Target, an MPN domain-containing protein from Gammaproteobacteria: MQYHDYEVFALLLLDTQHRVIAFRELFRGTLDSASVYPREVVKTALERNAAAVLLIHNHPSRNPEPSRADRELTIKLKDALNMVGTRTLDHIVVACEGCVSLAELGYL

Starting nanobody binder, numbered sequentially: QVQLVESGGGLVQPGGSLRLSCAASGFNFRLNIMNWVRQPPGKGLEWVSGILPGGRGTTYADSVEGRFTIIRDNDKKMVYLQMTSLKTEDTAVYYCARYDFGSIRADPEHEGQGTQVTVSS

In silico complex, binder last:
Amino acid sequence: MQYHDYEVFALLLLDTQHRVIAFRELFRGTLDSASVYPREVVKTALERNAAAVLLIHNHPSRNPEPSRADRELTIKLKDALNMVGTRTLDHIVVACEGCVSLAELGYL
Amino acid sequence: QVQLVESGGGLVQPGGSLRLSCAASGFNFRLNIMNWVRQPPGKGLEWVSGILPGGRGTTYADSVEGRFTIIRDNDKKMVYLQMTSLKTEDTAVYYCARYDFGSIRADPEHEGQGTQVTVSS
């Protein structure tokens, strides 16, 4: 998961104490914003009654700086999850040797 | 290879304090939710505390809330557990733990020997 030849998008599903109750890889391959569907993210969160989620994806062989598409996807997913009562705590972008938190950068 | 090395345990009287340390290597420490778990004598593992990858958001089991503080140093790849107001019920082997995002496991994994905390008068 740290980094790969391809992109991975995953959810870490959390309870009210931020304990991990499940980890779900939702997509693997050549990732773009059209490949991650809000309905699948919401479905996954509801299946486990997650109180919160952490969004995780990697940039293969690239800078962890979030792209405009990454930021837009994050807001789209946050809005969708919020409608069903699930908080989005952060989106972590992982690249070779580093990671970036969108929450720390102010994008959440 | 993943390594988690715990230290700082010892024998302490009730009401006392200890600070546990965990040195991590061999994985993306900054990405991981880091945790402390413990194993009381003759019992299974119980979760104690967790801290989100960015160092924001800490959580605690009800039994330790208000007494324990989890801290991480992402530059040094260290996790700490500051324990105060220790009780005999806190006697356990303490492990730091991480999630392996490439694994199908939902529970945090520990790989170290742990560090013994004994609270006894």

All structures and binding outcomes here are computed predictions, not measurements.

## Round 1

The starting binder has no reliable pose. What follows from mutating its Gly102 to Leu and Ile104 to Arg?

Prediction: The pair comes out far ahead and becomes the baseline. Both residues meet target Phe23, and Leu102 also reaches target Met1 and Val94. Covering this hydrophobic patch probably helps, though neither mutation is tested alone.

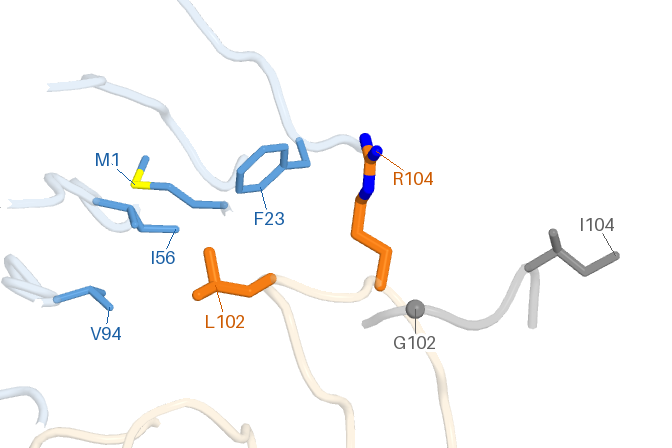
Gly102 to Leu and Ile104 to Arg, with old residues (gray) overlaid on new (orange) near target Met1, Phe23 and Val94 (blue). Here and below, any dashes link polar atoms that lie close in one sampled model; some don't hold up in repeat predictions, and the text doesn't count them.

## Round 2

Binder Pro53 touches target Leu54 and Ile92, while the binder's Gly54 backbone hydrogen-bonds to target Asp90. How do Pro53 to Phe and Gly54 to Asn fare?

Prediction: They come out behind the baseline. Phe53 keeps proline's partners, but Asn54 only grazes Asp90. Losing proline's rigidity may unsettle the loop.

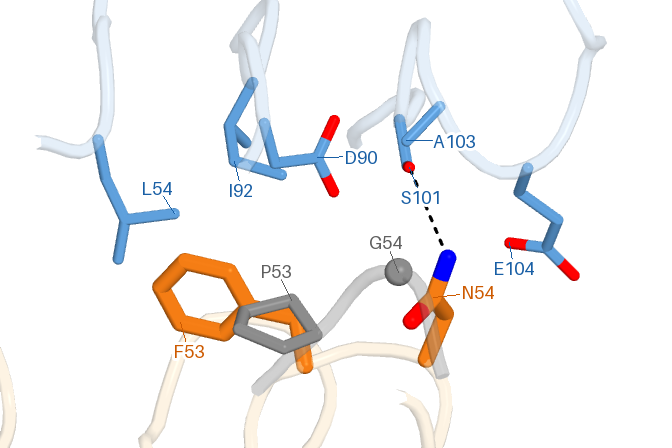
Pro53 to Phe and Gly54 to Asn, near target Leu54, Asp90 and Ile92.

## Round 3

Binder Gly54 bonds to target Asp90, and Phe101 lies against target Leu12, Ile56 and Ile92. What about Gly54 to Asn with Phe101 to Tyr?

Prediction: This variant falls behind. Asn54 bonds to Asp90 and touches target Glu104, while Tyr101 adds target Phe23 and Leu54. Tyrosine's hydroxyl may suit that nonpolar patch poorly.

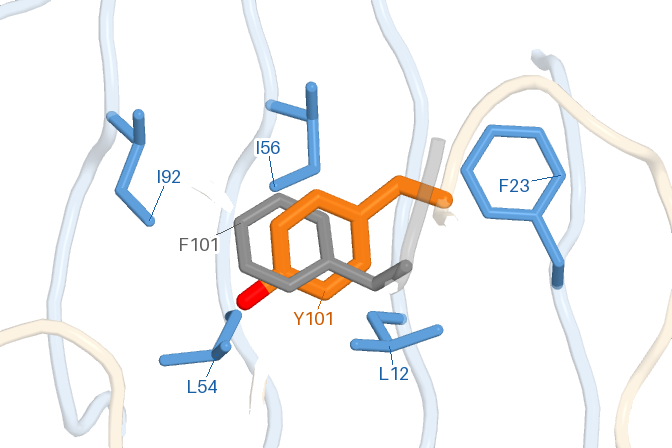
Phe101 to Tyr, among target Leu12, Phe23, Leu54, Ile56 and Ile92.

## Round 4

Binder Arg30 touches target Cys99 and salt-bridges target Glu104; binder Arg104 rests on target Phe23. Where do Arg30 to Trp and Arg104 to Ile land?

Prediction: Far behind, with no dependable pose. Neither replacement can form a salt bridge, so lost charge pairing is a plausible cause.

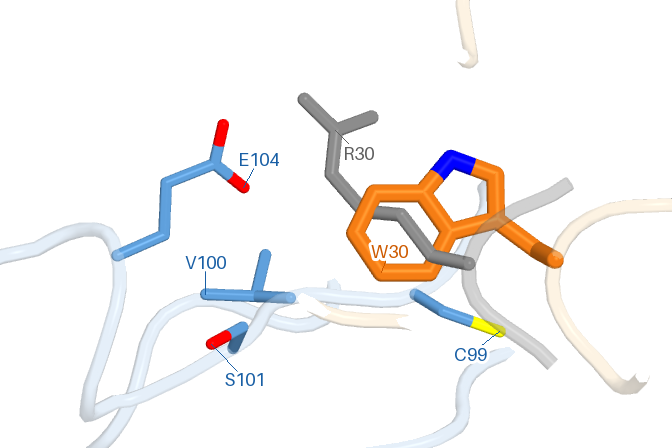
Arg30 to Trp, near target Cys99 and Glu104.

## Round 5

Binder Phe101 contacts target Leu12, Ile56 and Ile92. What does Phe101 to Ile do?

Prediction: It comes out ahead and joins the baseline. Ile101 keeps the same partners, and binder Leu102 gains target Ile56. A compact, branched side chain seems to fit better than a ring.

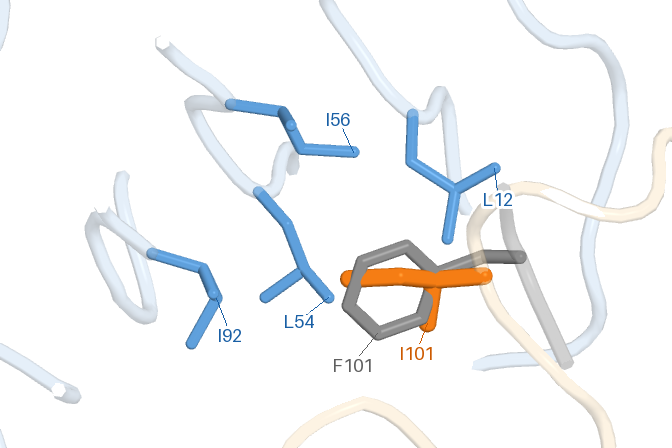
Phe101 to Ile, beside target Leu12, Ile56 and Ile92.

## Round 6

Binder Leu52 sits against target Leu14, His18 and Leu89. How does Leu52 to Trp compare?

Prediction: Tryptophan ends up far behind. It adds target Leu54, but binder Thr59 loses its hydrogen bond to target Gln17. The large ring may push neighbouring residues out of place.

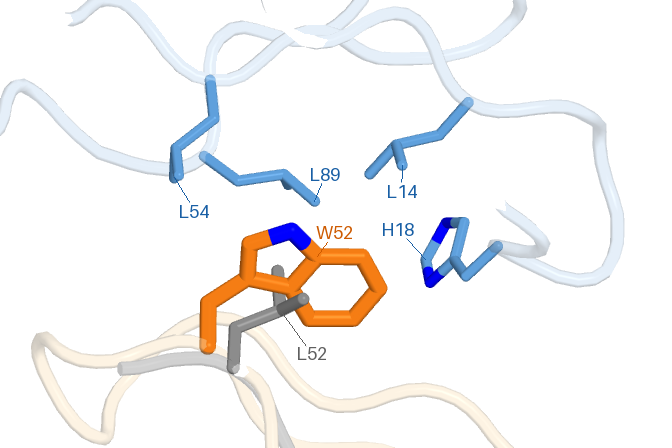
Leu52 to Trp, with target Leu14, His18, Leu54 and Leu89.

## Round 7

Binder Arg30 and Leu31 touch target Cys99, and Arg30 pairs with target Glu104. What comes of Arg30 to Glu and Leu31 to Phe?

Prediction: The design drops far behind. Both still touch Cys99 and Phe31 adds target Val94 and Gly98, but the salt bridge disappears. Placing an acid near Glu104 is probably unfavorable.

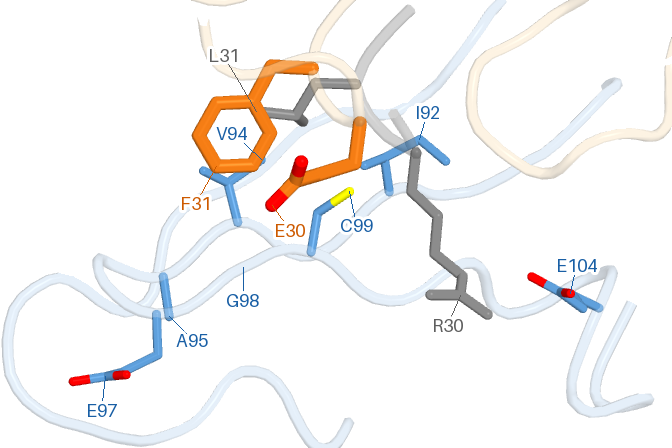
Arg30 to Glu and Leu31 to Phe, near target Val94, Cys99 and Glu104.

## Round 8

Binder Gly57 grazes target His18, and Ile101 contacts target Leu12, Ile56 and Ile92. How do Gly57 to Asn and Ile101 to Leu place?

Prediction: They come out about level, so the baseline stays. Asn57 hydrogen-bonds to the backbone of target Leu89, and Leu101 trades target Ile92 for Leu54. Both may be tolerated, or their effects may cancel.

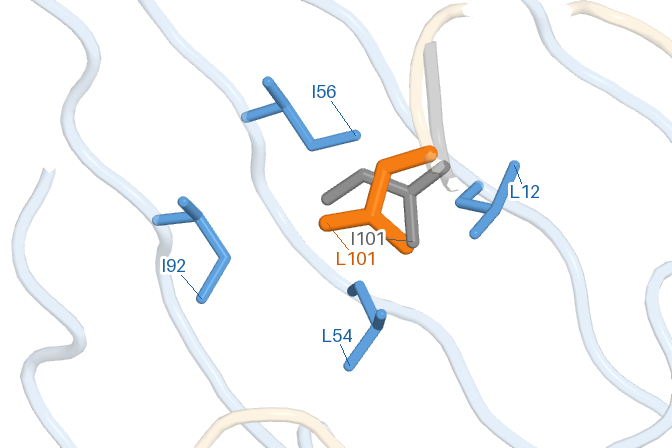
Ile101 to Leu, among target Leu12, Leu54, Ile56 and Ile92.

## Round 9

Binder Leu52 touches target Leu14, His18 and Leu89, while Gly54 bonds to target Asp90. What happens with Leu52 to Gly and Gly54 to Glu?

Prediction: The variant lands far behind and cannot be reliably placed on the target. Glycine removes a hydrophobic side chain, and glutamate may repel Asp90.

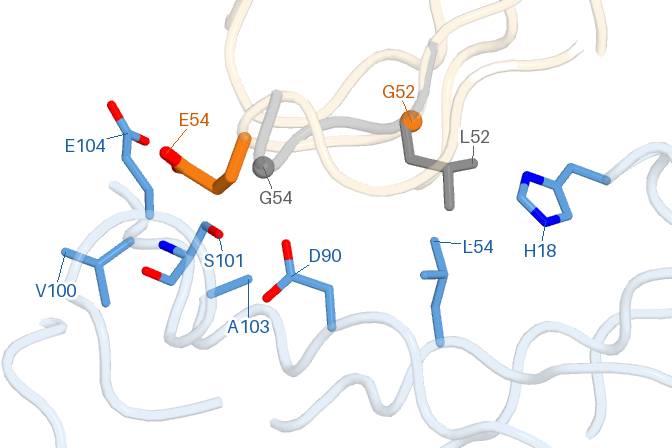
Leu52 to Gly and Gly54 to Glu, overlaid on the baseline pose near target His18 and Asp90.

## Round 10

Binder Tyr99 rests on target Val20, and Leu102 on target Phe23 and Ile56. What do Tyr99 to Ile and Leu102 to Ile bring?

Prediction: They leave the design far behind. Ile99 has no consistent contact, and Ile102 only brushes leucine's partners. Isoleucine may lack the reach or shape these sites need.

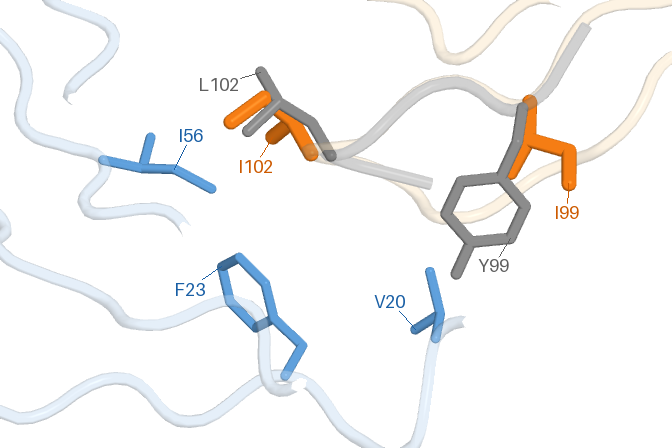
Tyr99 to Ile and Leu102 to Ile, with target Val20, Phe23 and Ile56.

## Round 11

Binder Leu31 touches target Cys99, and Leu52 meets target Leu14, His18 and Leu89. How do Leu31 to Arg and Leu52 to Phe fare?

Prediction: The pair comes out far behind. Both keep their partners, but binder Thr59 loses target Gln17. The echo of round 6 suggests trouble with a ring at 52, though Arg31 may contribute.

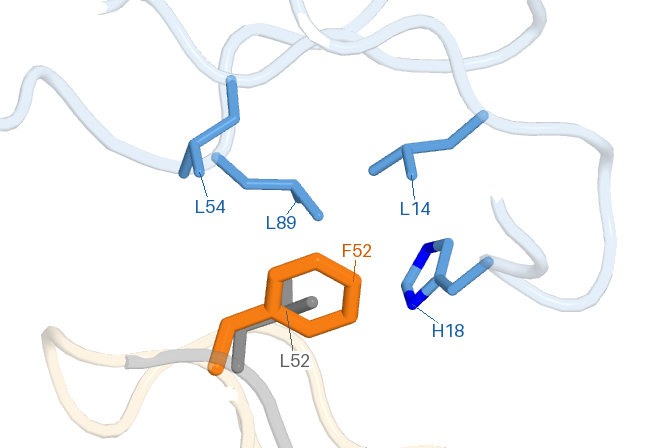
Leu52 to Phe, beside target Leu14, His18 and Leu89.

## Round 12

Binder Gly57 lightly contacts target His18. Where does Gly57 to Leu land?

Prediction: Behind the baseline. Leu57 reaches target Leu89, but binder Pro53 loses target Leu54 and Ile92. A bulky nonpolar group here may displace the loop.

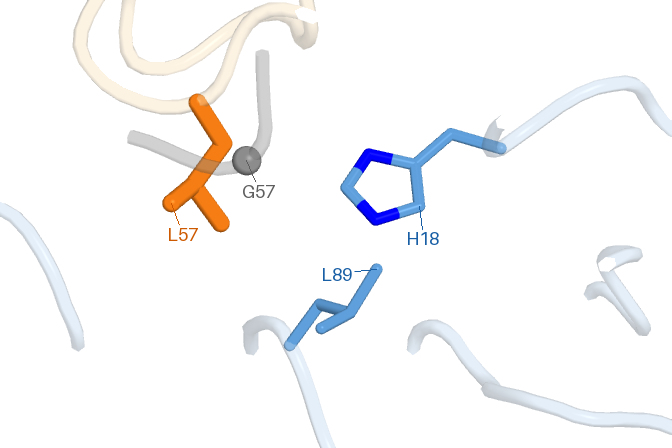
Gly57 to Leu, near target His18 and Leu89.

## Round 13

Binder Arg56 hydrogen-bonds to the target backbone at Ala103 and Leu108; Leu102 touches target Phe23 and Ile56. What about Arg56 to Val with Leu102 to Met?

Prediction: This combination falls far behind, without a trustworthy pose. Valine cannot make those bonds and flexible methionine may fit less snugly, but the two effects cannot be separated.

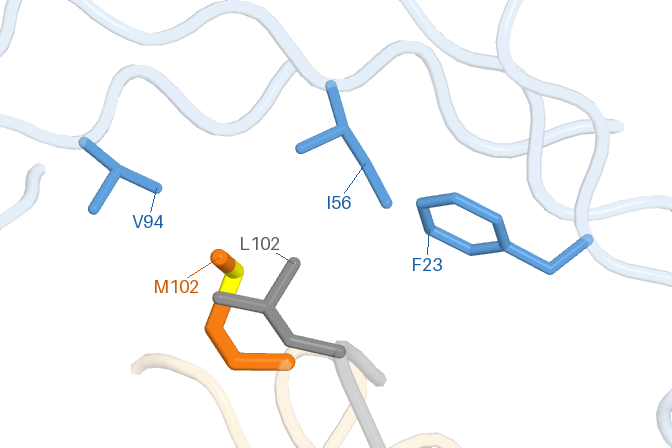
Leu102 to Met, overlaid on the baseline pose near target Phe23, Ile56 and Val94.

## Round 14

Binder Leu31 contacts target Cys99, and Leu52 contacts target Leu14, His18 and Leu89. How do Leu31 to Lys and Leu52 to Ile compare?

Prediction: They finish far behind. Lys31 keeps Cys99, while Ile52 exchanges Leu14 and His18 for target Leu54. Leucine's shape may matter at 52, or charge may be unwelcome at 31.

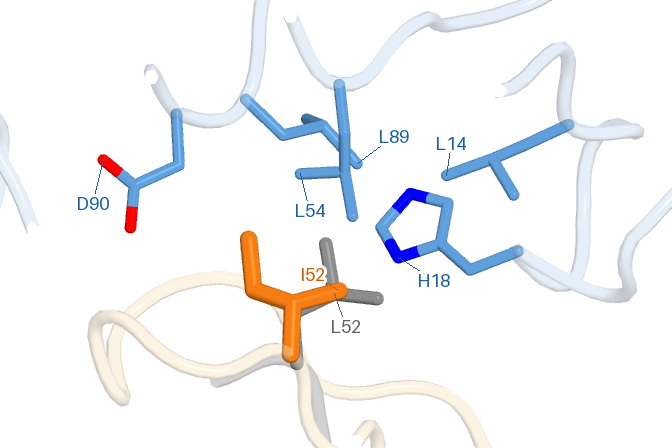
Leu52 to Ile, among target Leu14, His18, Leu54 and Leu89.

## Round 15

Binder Gly54 bonds to target Asp90, and Arg56 to the target backbone at Ala103 and Leu108. What follows from Gly54 to Asn and Arg56 to Thr?

Prediction: The pair comes out ahead, and both mutations enter the baseline. Asn54 hydrogen-bonds to Asp90 and touches target Glu104, Thr56 has no stable contact, and binder Trp47 gains target Gln17 and Arg19. A neutral amide may suit these acidic neighbours, but Asn54 also appears in rounds 2 and 3, so any benefit may depend on the accompanying mutations.

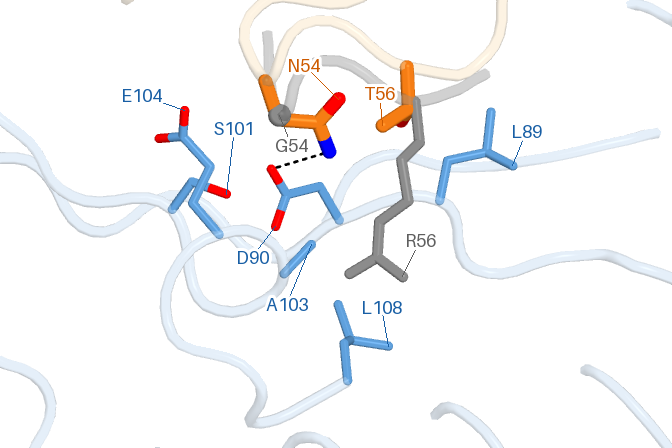
Gly54 to Asn and Arg56 to Thr, near target Asp90, Ala103, Glu104 and Leu108.

## Round 16

Binder Thr59 touches target Gln17 and His18, bonding to Gln17's backbone; Ile101 meets target Leu12, Ile56 and Ile92. What do Thr59 to Ser and Ile101 to Met do?

Prediction: They put the design far behind. The pose shifts, Ser59 holds no lasting contact, and Met101 loses Leu12. The branched originals may help keep the binder seated.

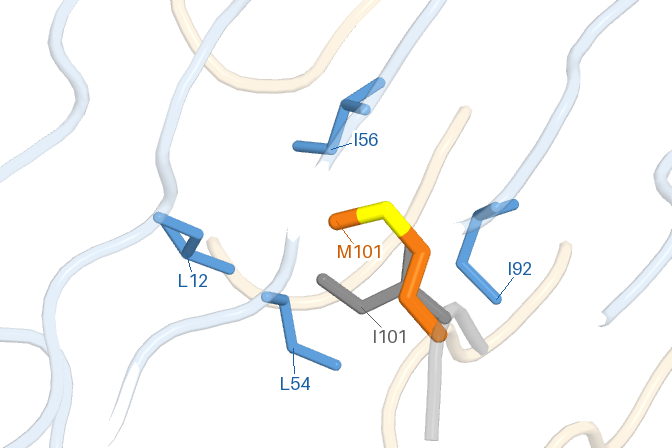
Ile101 to Met, with the old binder overlaid on the new pose near target Leu12, Ile56 and Ile92.

## Round 17

Binder Ile33 skims target Leu12, Leu14, Val20 and Leu54; Arg104 touches target Phe23 and salt-bridges target Glu25. How do Ile33 to Phe and Arg104 to His fare?

Prediction: The variant comes out far behind. Phe33 settles against Leu12, Leu14 and Leu54, while His104 keeps Phe23 but lacks the salt bridge. Lost charge pairing or crowding by Phe33 could be responsible.

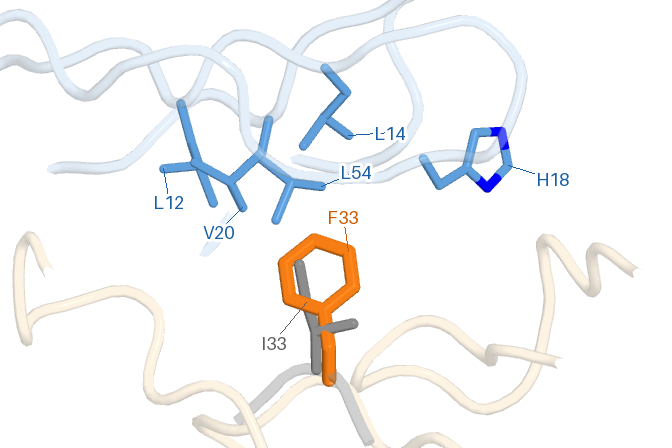
Ile33 to Phe, among target Leu12, Leu14, Val20 and Leu54.

## What the target wants

The best design in the prediction, far ahead of the start, carries Gly54 to Asn, Arg56 to Thr, Phe101 to Ile, Gly102 to Leu and Ile104 to Arg.

Its sequence: QVQLVESGGGLVQPGGSLRLSCAASGFNFRLNIMNWVRQPPGKGLEWVSGILPNGTGTTYADSVEGRFTIIRDNDKKMVYLQMTSLKTEDTAVYYCARYDILSRRADPEHEGQGTQVTVSS

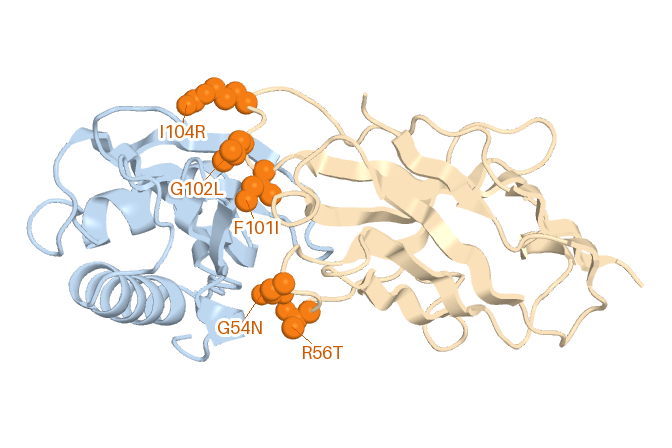
The final complex, with the target pale blue, the binder pale orange and side chains differing from the start as orange spheres.

The predictions favor moderately sized hydrophobic side chains against the target's nonpolar strands and nearby loops. Single mutations give the clearest evidence: binder position 101 prefers isoleucine to phenylalanine against target Leu12, Ile56 and Ile92, position 52 prefers leucine to tryptophan, and 57 prefers glycine to leucine. Paired mutations also support binder Leu31, Pro53, Tyr99 and Leu102, although Leu102 is not among the final model's clear contacts.

Around this patch, they favor matched polar partners, again on evidence from pairs: binder Arg30 and Arg104 for target Glu104 and Glu25 respectively, binder Asn54 for target Asp90, and binder Thr59 for the backbone of target Gln17.

Designs are predicted to fare better when they avoid rings at binder position 52, acids at 30 or 54, and loss of the salt-bridging arginines. Extra contact from a larger side chain is no assurance of better predicted binding.